The target is a Mycoplasma type III toxin-antitoxin system toxin of the ToxN/AbiQ family: MKDFGLYVIDNKYLKFLYEIDKEVYYNPYKKAKPFVGIIIFLDNLNYFIPIISAKPKHSKLKTSSREHILITTTISDNNLSNKVYKKHMNNYIQILSLIDIKKMIPAPEGTYTKLNFNDFDPTYKKLLLKEYEFCLKNKQKIYKTATNLYTKQKETGVVLKRHCNFTILENSMNNWKNKK

The starting design is a 75-residue minibinder: MLYSDLSREQRRALASRELDDVPGVSPEEREEMISIIERAMALGLPPPDPDDNDGDAGRTPLQVMRDAAAAIDAQ

The two are predicted to dock like this:
């Protein structure tokens, strides 16, 4: 089993998966911020749960659900400009990122590398470190949520709206591995 | 279903919905953004997201779209 942590996924592999499943996070327009995912071990495969930087639309989401977990921090002052936030118990919390469990993907050796925080500018490095610390603290919740989602989809054969299809992605991953 | 399997009209309707929450865009600029998103979809590429500034908070939604168009043209 690979060490727990954050991993960067190869964009050529993401494109390959996207060609079969439009719900895969594949972004050919970005160079500064790659796909960063939390590694988990499911069904003898390495899965990667994407962490997505906060966007305004994320403020409408619950803090956690069966398919996602928000990475949040307390706003200690009134500096809300240029931050994604939501109201919580008469206070505001900043949304840093989305752990998008419904979008997790399997990936074979050679398509992912362990995240090196020093590859990034100081501002993004600070965000990535906060994400990593959150993931360490919430590791069991992340694993349990991902396992429950994976198991339910496999048992029922039902792929919910905006969810990746784990079975077709696993088949596509096998085709990638057999490619000459 | 692939986005490229949709008609141009269907893709433009989806693109238009993606821009409903983008403020401060003239009708001409909105049409430019719809065209960029529709073109990406027709090529089988993921539609670019105007909220995705790649960590550059100074980039407007329009600039994000224009950068995406340049990336599409470079392929």
């Amino acid at each position: 089993m690979k060490d727990f942590g954050l991993y960067v996924i190869d964009n050529k592999y993401l494109k390959f998966l996207y060609e079969i499943d439009k719900e895969v996070y594949y972004n050919p327009y970005k160079k500064a911020k790659p796909f960063v995912g939390i590694i988990i071990f499911l069904d003898n495969l390495n899965y990667f749960i994407p962490i997505i930087s906060a966007k305004p639309k994320h403020s409408k989401l619950k803090t956690s659900s069966r398919e996602h977990i928000l990475i949040t921090t307390t706003i200690s002052d009134n500096n809300l400009s240029n931050k994604v936030y939501k109201k919580h118990m008469n206070n505001y919390i900043q949304i840093l990122s989305l752990i998008d469990i419904k979008k997790m993907i399997p990936a074979p050796e050679g398509t992912y590398t362990k995240l090196n925080f020093n590859d990034f500018d100081p501002t993004y490095k600070k965000l990535l470190l906060k994400e990593y610390e959150f993931c360490l603290k919430n590791k069991q919740k992340i694993y349990k949520t991902a396992t429950n989602l994976y198991t339910k989809q496999k048992e029922t054969g039902v792929v919910l709206k905006r969810h990746c299809n784990f079975t077709i992605l696993e088949n596509s991953m096998n085709n990638w591995k057999n490619k000459k | 279903m692939l986005y490229s399997d949709l008609s141009r009209e269907q893709r433009r309707a989806l693109a238009s919905r993606e821009l409903d929450d983008v403020p401060g865009v003239s009708p001409e600029e909105r049409e430019e953004m719809i065209s960029i998103i529709e073109r990406a979809m027709a090529l089988g590429l993921p539609p670019p997201d105007p909220d995705d500034n790649d960590g550059d908070a100074g980039r407007t939604p329009l600039q994000v779209m224009r950068d995406a168009a340049a990336a599409i043209d470079a392929q």

The site centers on a target loop carrying Y26, P28, Y29 and K30, with Y18, K33 and K55 also on the binding surface. The binder meets it with a loop containing P46, P48 and several aspartates, and with A68 and I72 of helix 3. All structures here are predicted, and each outcome is computed from the modelled interface rather than measured.

The first candidate carries A68G and I72R, and it scores far below the starting design. Both original side chains rest against the target's Y29, and the mutant has no reliable pose. Glycine removes a methyl group and tends to loosen helices, while arginine brings charge to a nonpolar contact, so either could be responsible.

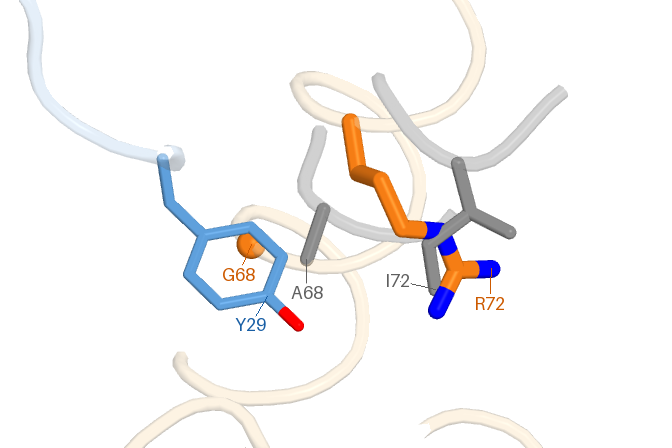
I72R and A68G beside the target's Y29, with old side chains in gray, new ones in orange and target residues in blue. These views use one predicted model apiece and draw its polar contacts as dashes; some don't hold up in repeat predictions, and the text doesn't count them.

Combining P46F, D54S, A68V and Q75N is strongly disfavored by the calculation. Originally, P46 nestles against the target's Y18, Y26 and P28, and D54 hydrogen-bonds to the target backbone from K31 to K33. A68 touches Y29, while Q75 has no lasting partner. The mutant cannot be placed confidently, and no one mutation can be blamed.

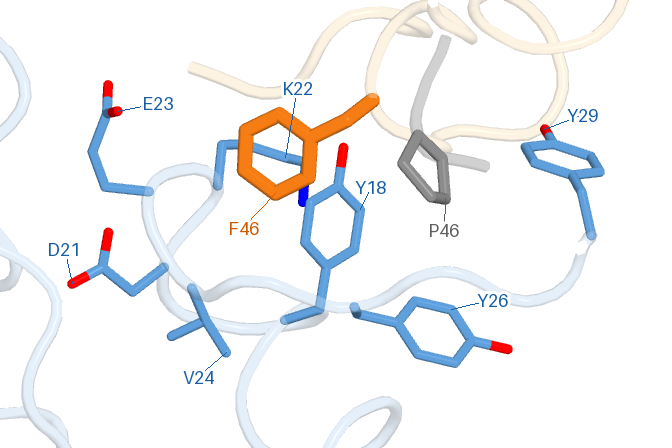
P46F laid onto the earlier pose, near the target's Y18, Y26 and Y29.

With P46Q and A68P, the design falls far below the running best, again without a dependable pose. Glutamine replaces a rigid ring suited to the target's tyrosines with a flexible polar chain. Proline probably distorts helix 3 where it meets the target's Y29.

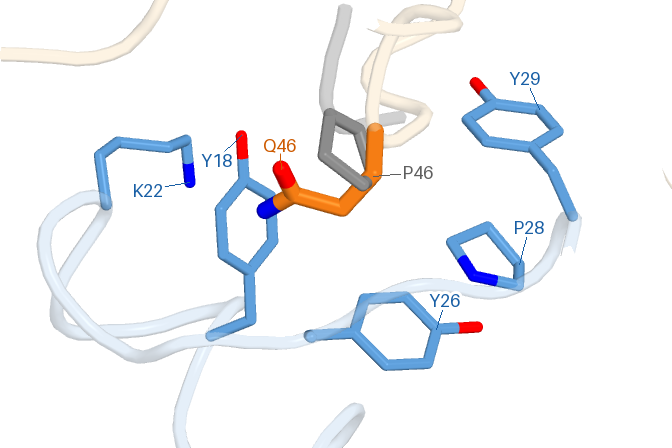
P46Q laid onto the earlier pose, among the target's Y18, Y26, P28 and Y29.

The set L45K, P46E, D52T and D54Y also scores far lower. L45 only grazes the target, but P46 sits among its rings, D52 pairs with its K30, and D54 bonds to its backbone. Charging the first two positions and neutralizing the others plausibly mismatches both surfaces, though the uncertain pose hides the details.

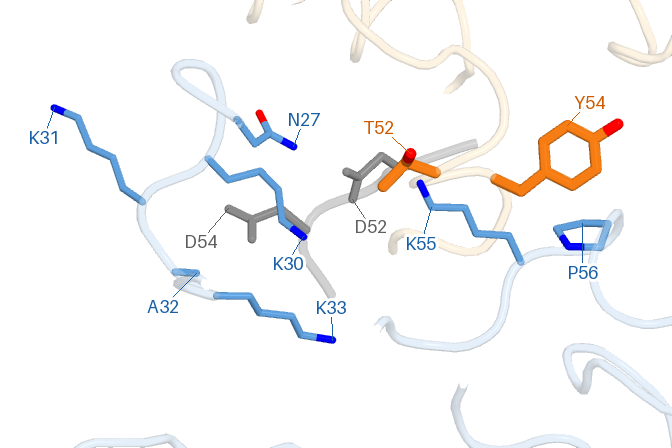
D54Y and D52T laid onto the earlier pose, near the target's N27, K30 and K33.

Next come L2N and D67E, which score above the starting design and become the running best. Both are peripheral: N2 brushes the target's K22, and E67 its K30. The pose shifts, however. The binder's D52 gains hydrogen bonds to the target's K30 backbone and S53, while D54 takes over the salt bridge to K30, giving up its packing there and its bond to K31. This rearrangement may explain the gain.

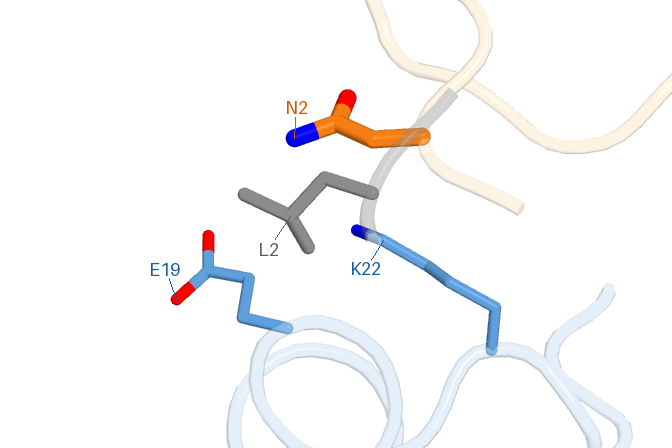
L2N beside the target's E19 and K22.

A candidate with L45M and D49F scores below the new running best. Methionine lies against the target's Y29 as leucine does, but F49 loses the aspartate's salt bridge to K55 and finds no steady replacement. The binder also shifts, detaching its D52 from the target's N27 and K30. The lost polar contacts are the likelier cost.

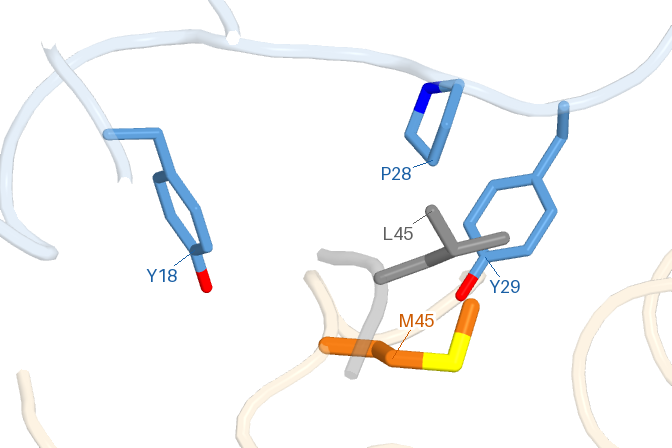
L45M near the target's Y18, P28 and Y29.

The calculation favors A57P, G58N, I72L and Q75M together, and all four are carried forward. L72 preserves the contact with the target's Y29, and M75 now reaches P28 and Y29, where glutamine had no stable contact. Position 57 still only skims the target's N82, and 58 stays free. Extra nonpolar cover may help, though so might a stiffer loop.

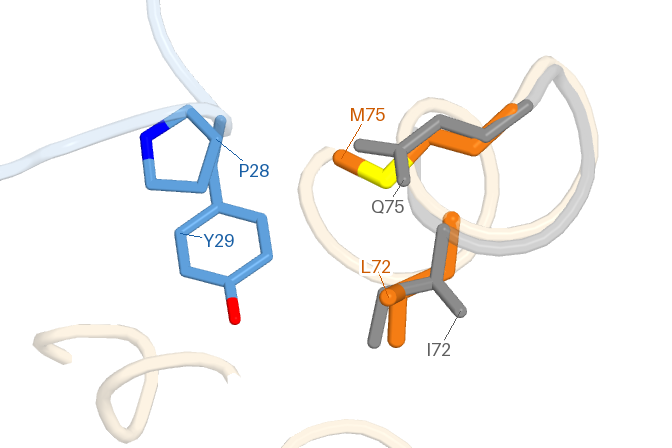
Q75M and I72L beside the target's P28 and Y29.

Adding G55Y and A68V puts the design far below the running best. Tyrosine reaches the target's K33, S53, Y124 and L127, where glycine makes little contact, and valine still meets Y29. These richer contacts do not explain the drop. The loop may need glycine's flexibility, or valine may crowd the helix face.

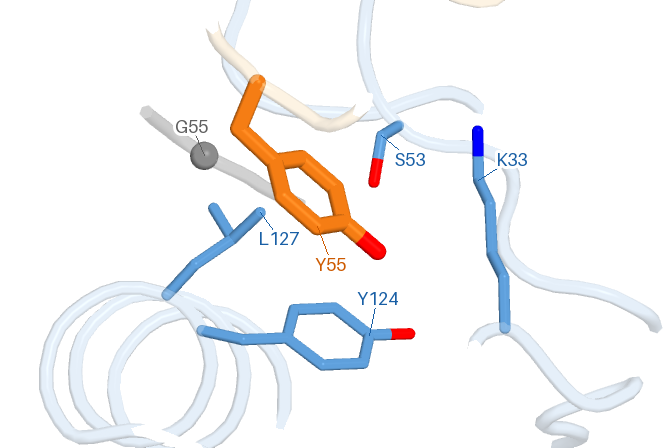
G55Y among the target's K33, S53, Y124 and L127.

L45G, P46A, D49N and A68F are heavily disfavored as a group, and no trustworthy pose emerges. They shrink two binder residues near the target's tyrosines, remove the charge that pairs with its K55, and put a bulky ring where alanine fits against Y29. Their effects cannot be separated.

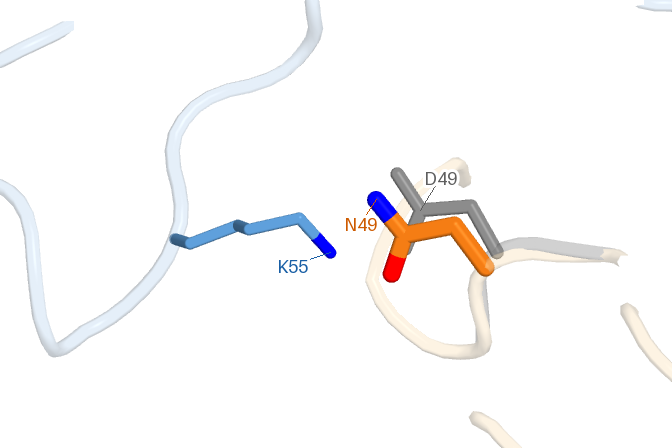
D49N laid onto the earlier pose, beside the target's K55.

The pair L45A and P47E scores well below the running best, a large drop. Both positions touch the target's Y29 only lightly before and after, although the binder's M75 loses its contact with that ring. Perhaps L45 and P47 matter by shaping the loop around P46.

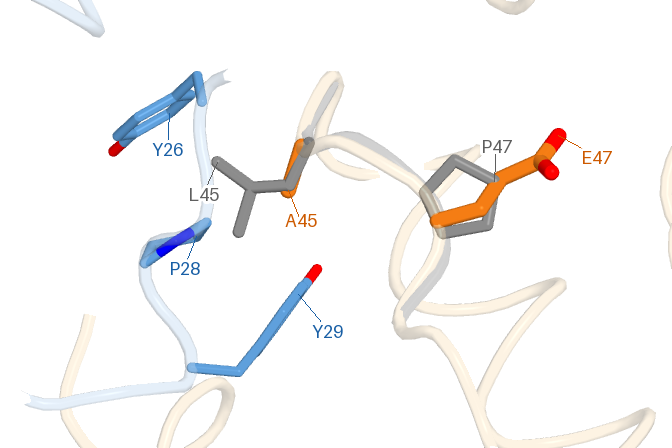
L45A and P47E near the target's Y26, P28 and Y29.

For L45E with P46F, the result is far below the running best. E45 gains a salt bridge to the target's K15 and a backbone hydrogen bond to Y18. F46 keeps the contacts with Y18 and Y26 and the backbone bond to Y29, but trades P28 for Y25. The new bonds may not make up for losing proline's fit and rigidity.

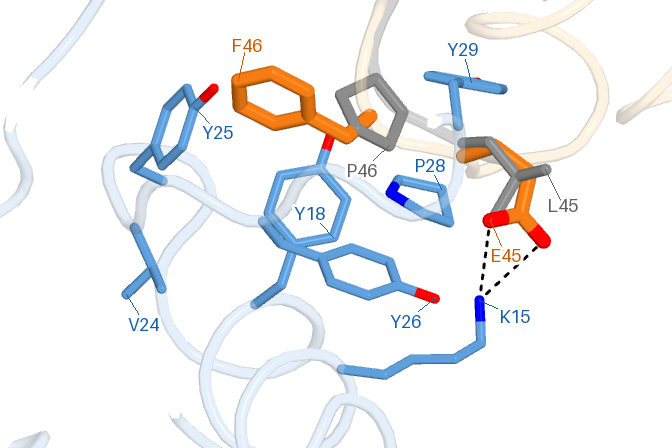
P46F and L45E among target residues including K15, Y18, Y25 and Y26.

Pairing M1L with D49F scores lower than the running best. The binder's first residue just brushes the target's K22 either way, while F49 leans on K55 instead of forming a salt bridge. Both candidates with D49F lose ground, suggesting that this lysine is better met by a negative charge.

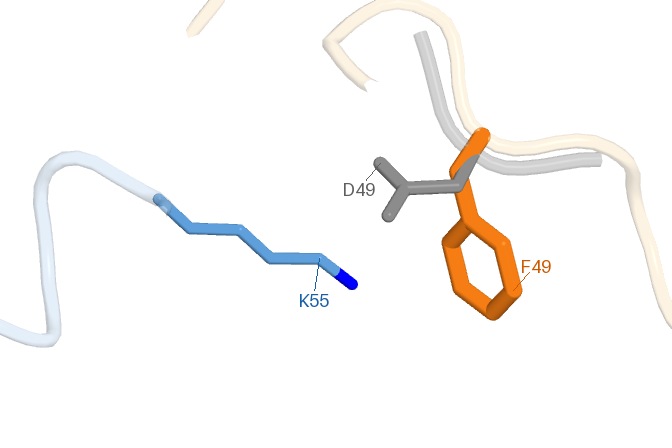
D49F beside the target's K55.

D54A and D56L together are strongly disfavored. D54 forms salt bridges with the target's K30 and K33 and rests on Y124, whereas alanine merely grazes K33. L56 loses a faint contact with T123, and the binder's D52 and M75 each lose some packing. Leaving two lysines without the charge of D54 is the most plausible cause.

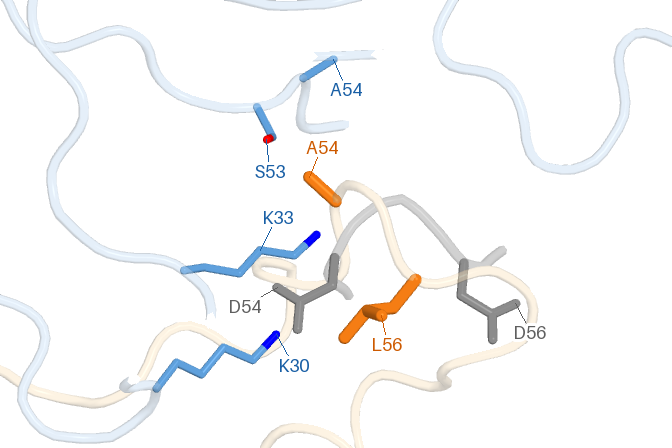
D54A and D56L, with the old binder laid onto the new pose, near the target's K30, K33 and S53.

Making A40S and D52Y drops the design far below the running best. Position 40, in helix 2, stays marginal to the target's Y29. D52, by contrast, hydrogen-bonds to the target's N27, S53 and K30 and pairs with K33. Tyrosine exchanges all of this for a contact with K55, which probably accounts for the loss.

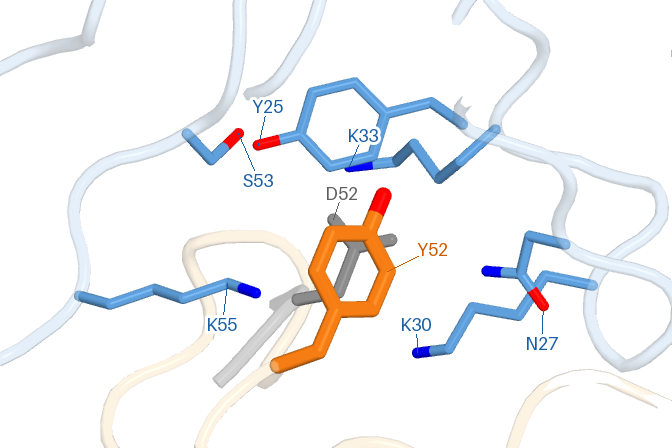
D52Y near the target's N27, K30, K33, S53 and K55.

The candidate bearing G44F and P46I scores far lower and has no well-defined pose. G44 lies at the edge of the target's Y18, where a phenyl ring may crowd the interface or strain the loop. Isoleucine is nonpolar, but may not reproduce proline's fit against Y18, Y26 and P28.

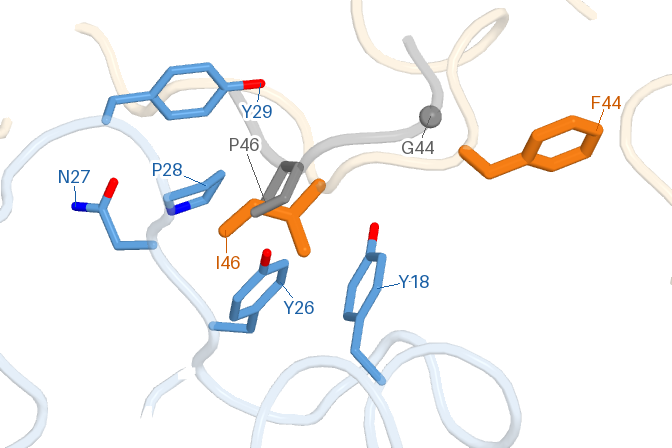
P46I and G44F near the target's Y18, Y26, P28 and Y29.

N2K with P47V is disfavored by a wide margin. N2 hydrogen-bonds to the target's K22 in the running best, and lysine loses that bond while introducing a like charge. V47 is as marginal to Y29 as proline, so any cost there presumably comes through loop shape.

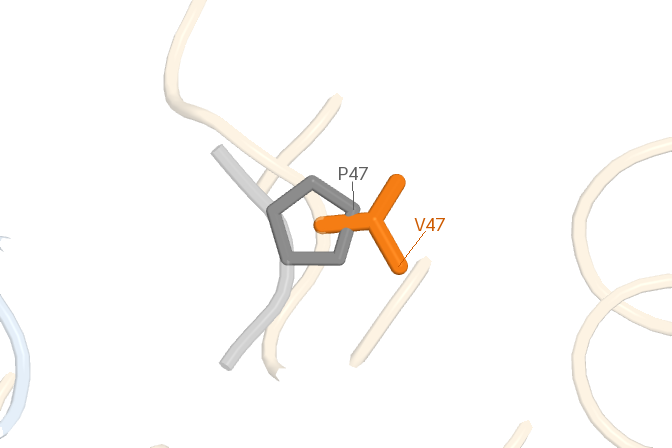
P47V, with no target residue close enough to be drawn.

P23Q and A71V score above the running best and are kept. Binder position 23 has no steady target contact in either form. Position 71, in helix 3, meets the target's Y29 before and after, and valine may cover the ring more fully. The binder's M75 loses its own contact with Y29, so that contact appears dispensable.

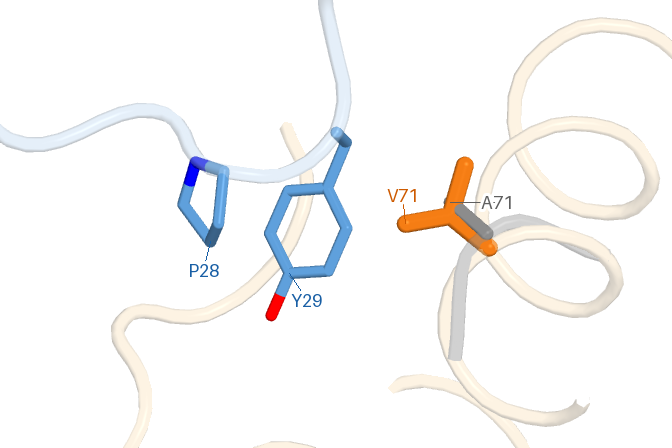
A71V beside the target's P28 and Y29.

The overall best carries L2N, P23Q, A57P, G58N, D67E, A71V, I72L and Q75M. It scores far above the start and has a confidently predicted interface: MNYSDLSREQRRALASRELDDVQGVSPEEREEMISIIERAMALGLPPPDPDDNDGDPNRTPLQVMREAAAVLDAM

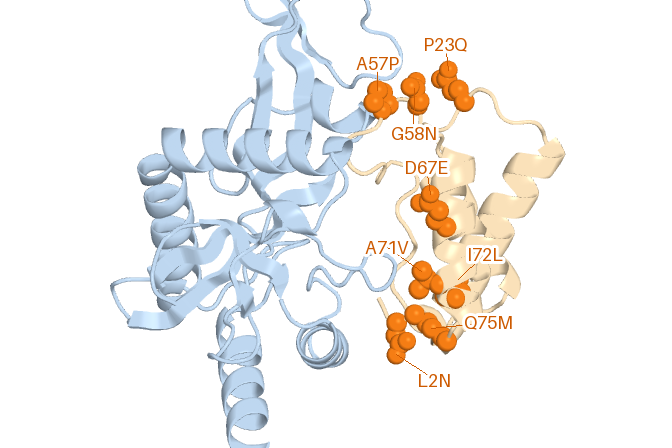
The final complex, with the target in pale blue, the binder in pale orange and side chains that differ from the start as orange spheres.

The predictions favor a binder that serves two kinds of surface, though every candidate combines mutations, so individual preferences remain inferences. The target's aromatic patch wants compact nonpolar partners: P46 against Y18, Y26 and P28, with a backbone hydrogen bond to Y29, and P48, A68, V71 and L72 around the Y29 ring. Modest nonpolar changes at binder positions 71 and 72 accompany gains, while every candidate that replaces P46 or A68 scores far lower.

The target's lysines want short acidic side chains: the binder's D49 and D51 at K55, D52 at K33 with hydrogen bonds to N27, K30 and S53, and D54 at K30. The calculation argues against neutralizing D49, D52 or D54, putting charges among the tyrosines, adding bulk at the binder's G44 or G55, or replacing its L45 or P47. Extra contacts alone do not ensure better predicted binding, and the favored designs all keep the binder's loop from 44 to 56 unchanged.